Designing a minibinder against a 4-vinyl reductase domain protein

The target is the 4-vinyl reductase 4VR domain-containing protein from an Actinomycetes bacterium.

Target sequence: MIEVKGKFITLAGSLMSLYPEQRDKADAVLFRRTGKHWNELDPDSFYDTDVYKVFLDAYCEGSITGEKALITLGLNYFPTIKKLGGIPDGIKDELDLIIFSTRSFADDHKGPGIRPIRVIKAEDGDVVLDIPDCGYDCRLGEGVYLGILGMYGIDGGRVEQERCIRKGSSTCEFHITW

Starting binder sequence: NEEKKEEFLEALKGHASEAVDALAALNEDDEDFSFFKFQLSVAVSLYVEEAEKNGVSADDVYDIVEKAVEDYLKRKNQ

Every structure and binding outcome here is a computational prediction, not a measurement.

With the starting binder as the parent, the design to beat, what does the substitution F8->W do?

Prediction: The candidate ranks about the same. In the binder's first helix, tryptophan rests against target I64 as phenylalanine does, and adds a hydrogen bond to its backbone, with no net benefit.

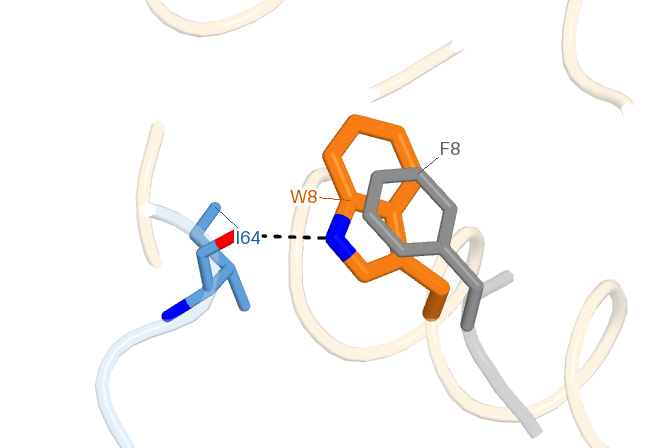
F8->W beside target I64, with the old side chain gray, the new one orange and the target blue. In every panel, a dashed line is a polar contact in that particular model; the discussion ignores those that don't recur across predictions.

What about L46->H, in the binder's second helix?

Prediction: The rank is essentially unchanged, so the parent stays. Leucine touches target K68, while histidine also reaches target T65 and I71. Wider contact alone is apparently not enough.

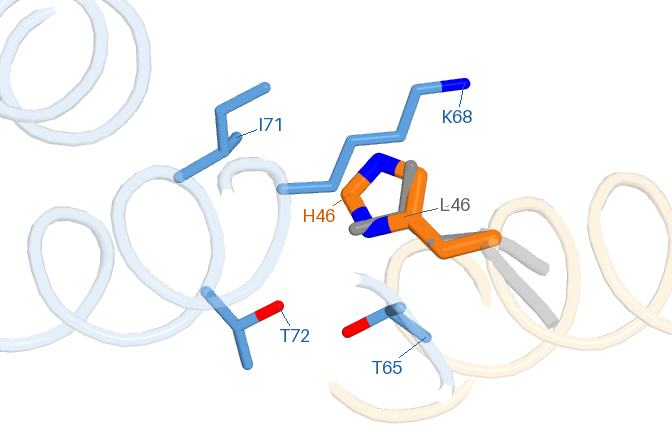
L46->H with target T65, K68, I71 and T72.

How does D32->N fare in the binder's loop?

Prediction: It ranks about level with the parent. A salt bridge to target K83 becomes a hydrogen bond, and binder E31 takes up the charge pairing, which may compensate.

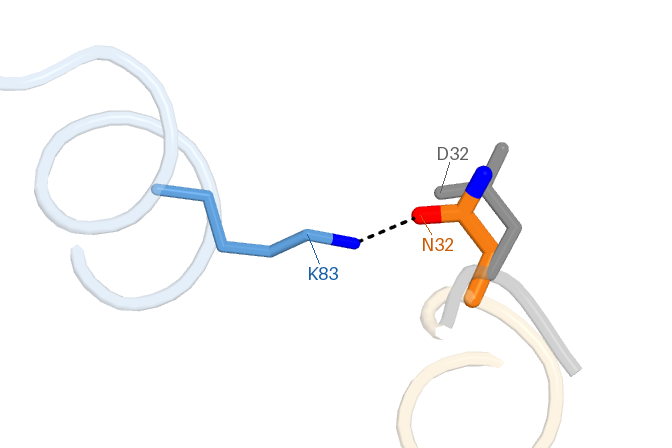
D32->N beside target K83.

What follows from L12->F + F36->M + F38->I?

Prediction: This candidate ranks lower. Binder position 12 still meets target I64, but the pose shifts. In the second helix, M36 loses phenylalanine's contacts with target L15, S17 and L18, and I38 leaves target L75 for G150, G153 and D155. The lost rings may matter, though no substitution is tested alone.

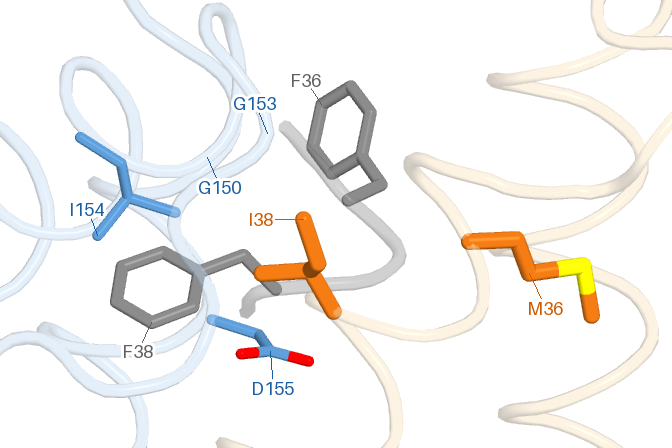
F38->I + F36->M near target G150, G153, I154 and D155, with the old binder overlaid on the new pose.

Where does A11->L + Q39->F + Y47->S land?

Prediction: It is far less likely to bind, by the model, and no reliable pose emerges. In the parent, A11 only grazes target I64, but Q39 hydrogen bonds to target N76 and the L15 backbone, and Y47 to target Y19. Losing those bonds could contribute.

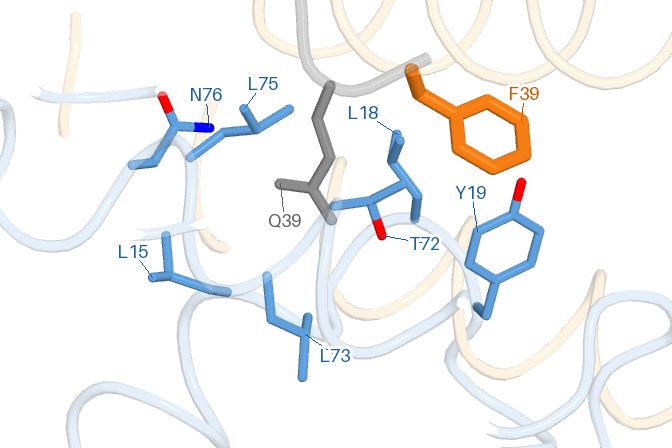
Q39->F placed on the parent's pose, near target L15, L18, T72 and N76.

Suppose the change is A22->D + E31->D + E50->F?

Prediction: The candidate ranks worse. Binder D22 bonds to the backbone of target L18, and F50 lies against target I64, T65 and K68, but the shorter D31 loses target K83. Placing a charge against leucine may also be costly; the effects cannot be separated.

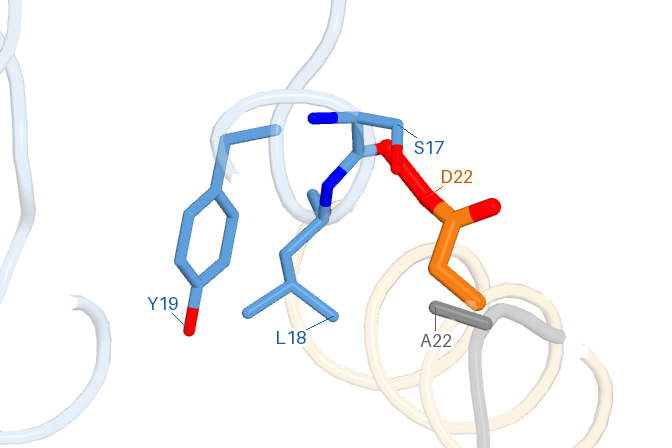
A22->D near target S17, L18 and Y19, with the old binder overlaid on the new pose.

What would you expect from E18->Y + A22->S + V42->A?

Prediction: It ranks far lower. The binder shifts, with Y18 keeping target P20 but losing target Y19 and E21, and A42 scarcely reaching target L75. Binder S22 adds hydrogen bonds to target S17 and L18, which seemingly cannot repay the lost packing.

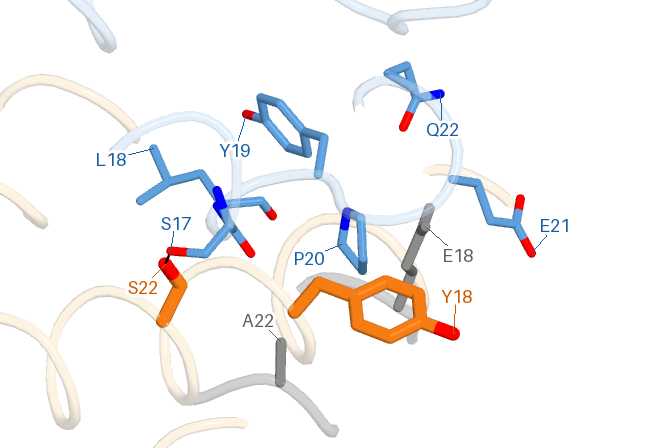
E18->Y + A22->S along target residues S17 through Q22.

Does L40->R, in the second helix, make a difference?

Prediction: It is expected to reduce affinity. Leucine only brushes target L18 and Y19, and arginine finds no lasting partner. These sparse contacts do not explain the decline.

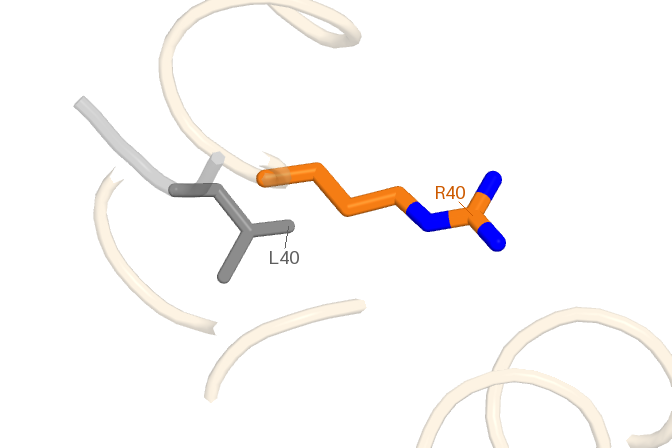
L40->R with the old binder overlaid on the new pose and no target residue near enough to draw.

How about L12->K + E31->L + F35->G?

Prediction: It ranks far worse, and the model cannot place it reliably. The parent's L12 touches target I64, its E31 target K83, and its F35 target N76 and P79. Two hydrophobic side chains disappear, and glycine may also loosen the second helix.

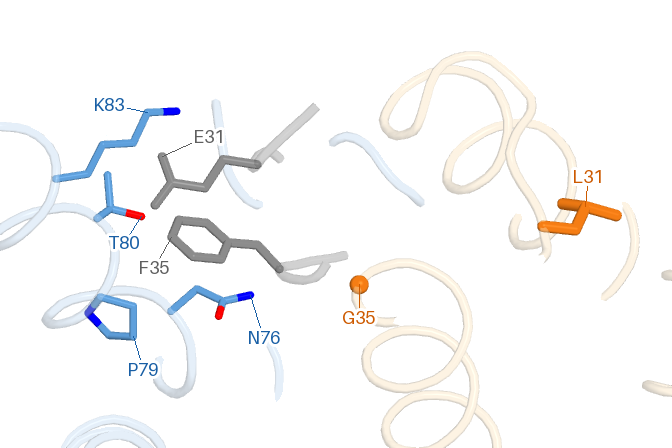
F35->G + E31->L placed on the parent's pose, near target N76, P79, T80 and K83.

What happens with E18->Q, in the first helix?

Prediction: The candidate ranks higher and becomes the parent. Binder E18 sits near the similarly negative target E21, so a neutral amide probably relieves repulsion. Glutamine preserves the packing against target Y19, P20 and E21 and the bond to the E21 backbone, while adding a hydrogen bond to target Q22.

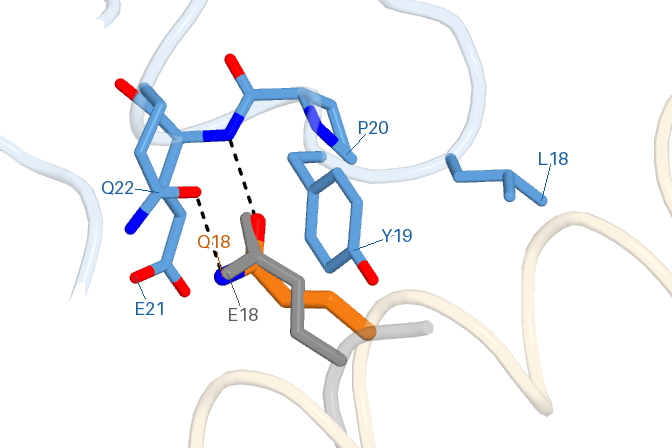
E18->Q with target L18, Y19, P20, E21 and Q22.

With binder Q18 in place, what does L46->V do?

Prediction: It ranks lower. Valine still touches target T65 and K68, but the binder moves. Its shorter, beta-branched side chain may fill the space less well or suit the helix poorly.

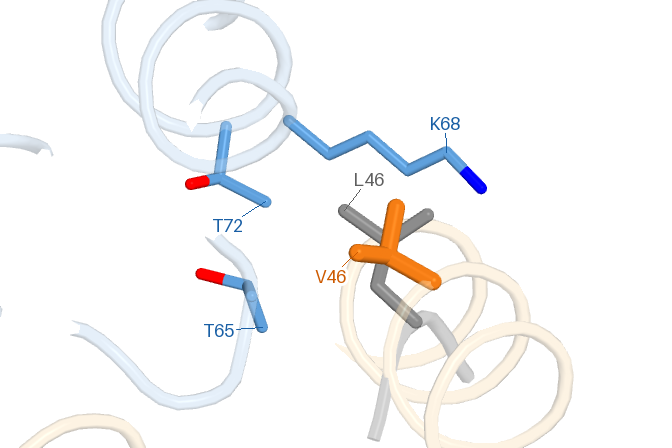
L46->V with target T65, K68 and T72.

How does F35->M + Q39->N + V42->I compare?

Prediction: It roughly ties with the parent and is not kept. In a shifted pose, binder M35 trades target N76 and P79 for G150 and M151. Binder N39 keeps the hydrogen bond to target N76 and joins I42 against target L75. The second helix seems to tolerate this chemically similar set.

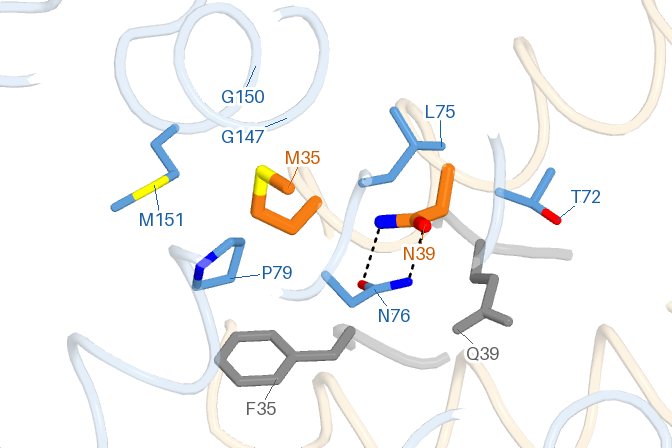
Q39->N + F35->M near target L75, N76, P79, G150 and M151.

And H15->F + A19->F + D32->W?

Prediction: By the model, binding is far less likely, with no dependable pose to inspect. The binder gives up H15's hydrogen bond to the target I64 backbone and D32's salt bridge to target K83, while adding bulk near target Y19. Which change matters is unresolved.

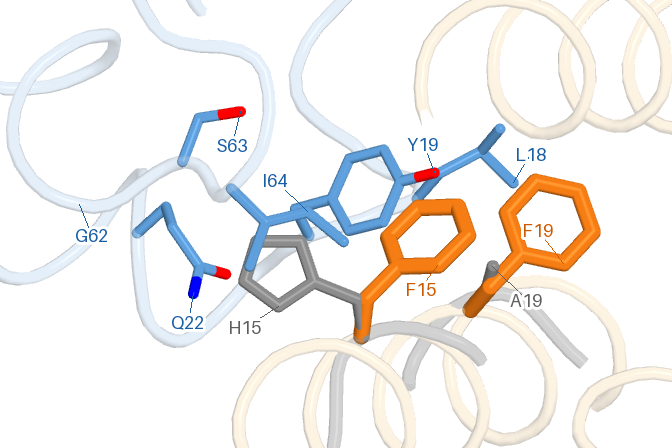
H15->F + A19->F placed on the parent's pose, near target L18, Y19, S63 and I64.

What comes of A22->M on its own?

Prediction: It ranks far lower. Alanine sits against target L18; methionine also touches target S17, but the pose changes and binder Q18 loses target P20. The first helix probably lies too close here to accommodate a long side chain.

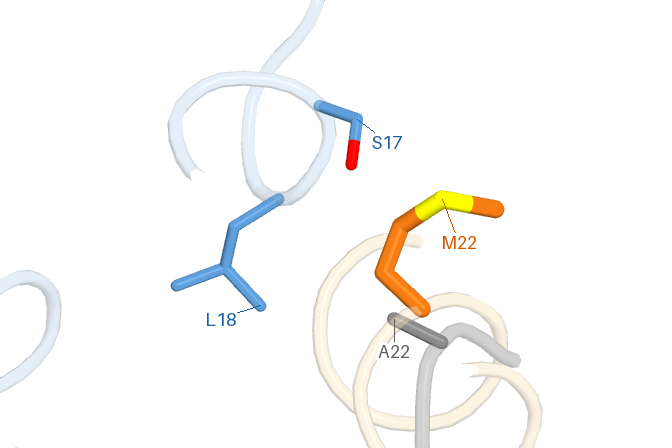
A22->M near target S17 and L18, with the old binder overlaid on the new pose.

Where would you place F8->W + A19->E + Q39->L?

Prediction: It is expected to reduce affinity sharply. Binder W8, harmless alone earlier, still meets target I64. In the altered pose, binder E19 hydrogen bonds to target Y19, while binder L39 touches target L75 but loses the bonds to target L15 and N76. A partly buried charge or the missing amide could be responsible.

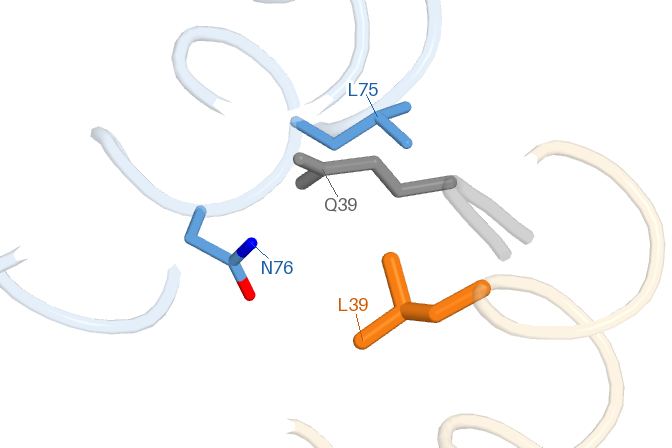
Q39->L near target L75 and N76, with the old binder overlaid on the new pose.

What does A19->F + Q39->N + L46->F bring?

Prediction: It ranks better and becomes the parent. The binder settles differently, with F19 against target L18 and T72, and F46 reaching target I71 as well as T65 and K68. Binder N39 touches target L75 and keeps the bond to target N76, while binder L23 and L26 gain contact with target L18. Broader hydrophobic packing plausibly helps, but credit belongs to the set: A19->F and Q39->N each appear in earlier combinations that bring no gain.

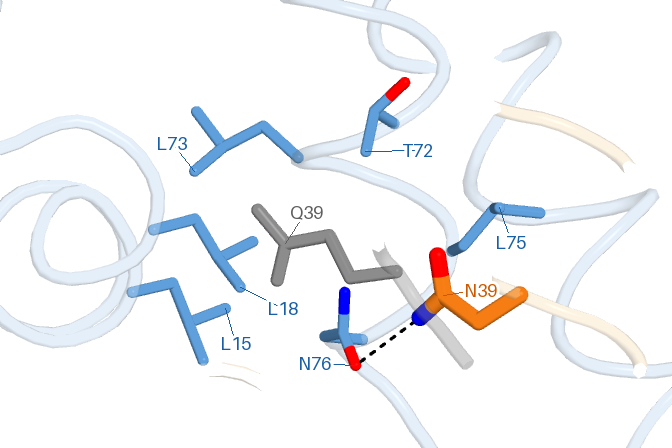
Q39->N among target L15, L18, T72, L73, L75 and N76.

From this parent, what is the effect of F46->E?

Prediction: The candidate ranks worse. Glutamate keeps contact with target K68 but loses target T65 and I71. Although binder E50 gains a salt bridge to that lysine, the patch appears to prefer a ring's broad surface to an opposite charge.

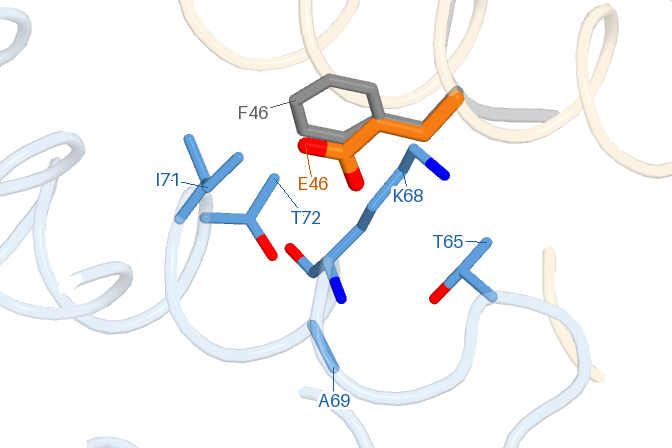
F46->E with target T65, K68, A69, I71 and T72.

What about E50->Q, one helical turn along?

Prediction: The rank hardly moves, and the parent stays. Both side chains lie against target T65, suggesting that this contact does not need a charge.

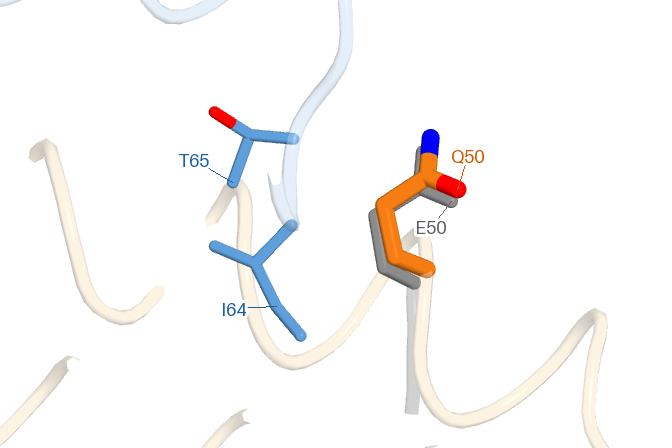
E50->Q beside target I64 and T65.

The best design overall carries E18->Q + A19->F + Q39->N + L46->F. It ranks far higher than the start, and its interface is predicted with confidence.

Final binder sequence: NEEKKEEFLEALKGHASQFVDALAALNEDDEDFSFFKFNLSVAVSFYVEEAEKNGVSADDVYDIVEKAVEDYLKRKNQ

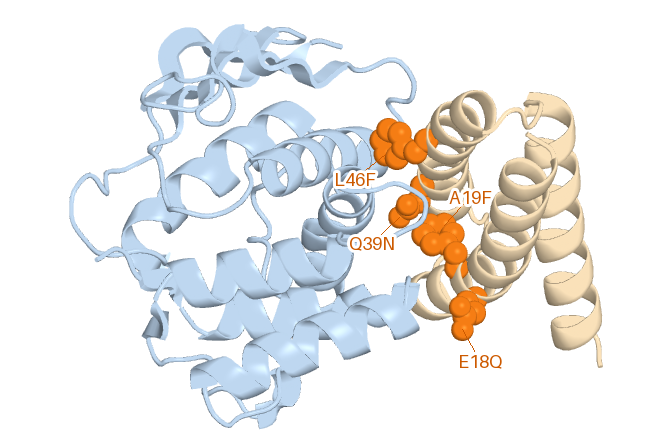
The whole final complex, with the target pale blue, the binder pale orange and side chains that differ from the start as orange spheres.

What, then, does this target want from a binder? The predictions favor two helices presenting largely hydrophobic faces. On the first, binder F8, L12 and H15 cover target I64, while F19, A22, L23 and L26 surround target L18. On the second, binder F35, F38 and V42 gather around target L75, F46 spans target T65, K68 and I71, and Y47 meets target I64 and T65.

Among the binder's polar positions, the predictions favor neutral glutamine at 18, opposite target E21, and suggest keeping an amide at 39 to bond with target N76. Binder E49 pairs with target K68, though its contribution is untested, and the charges at binder positions 32 and 50 each appear dispensable.

Single substitutions argue against a long side chain at binder position 22, arginine at 40, and valine or glutamate at 46. Combined substitutions warn, less certainly, against stripping the rings from binder positions 36, 38 and 47, putting glycine at 35, or making 39 hydrophobic.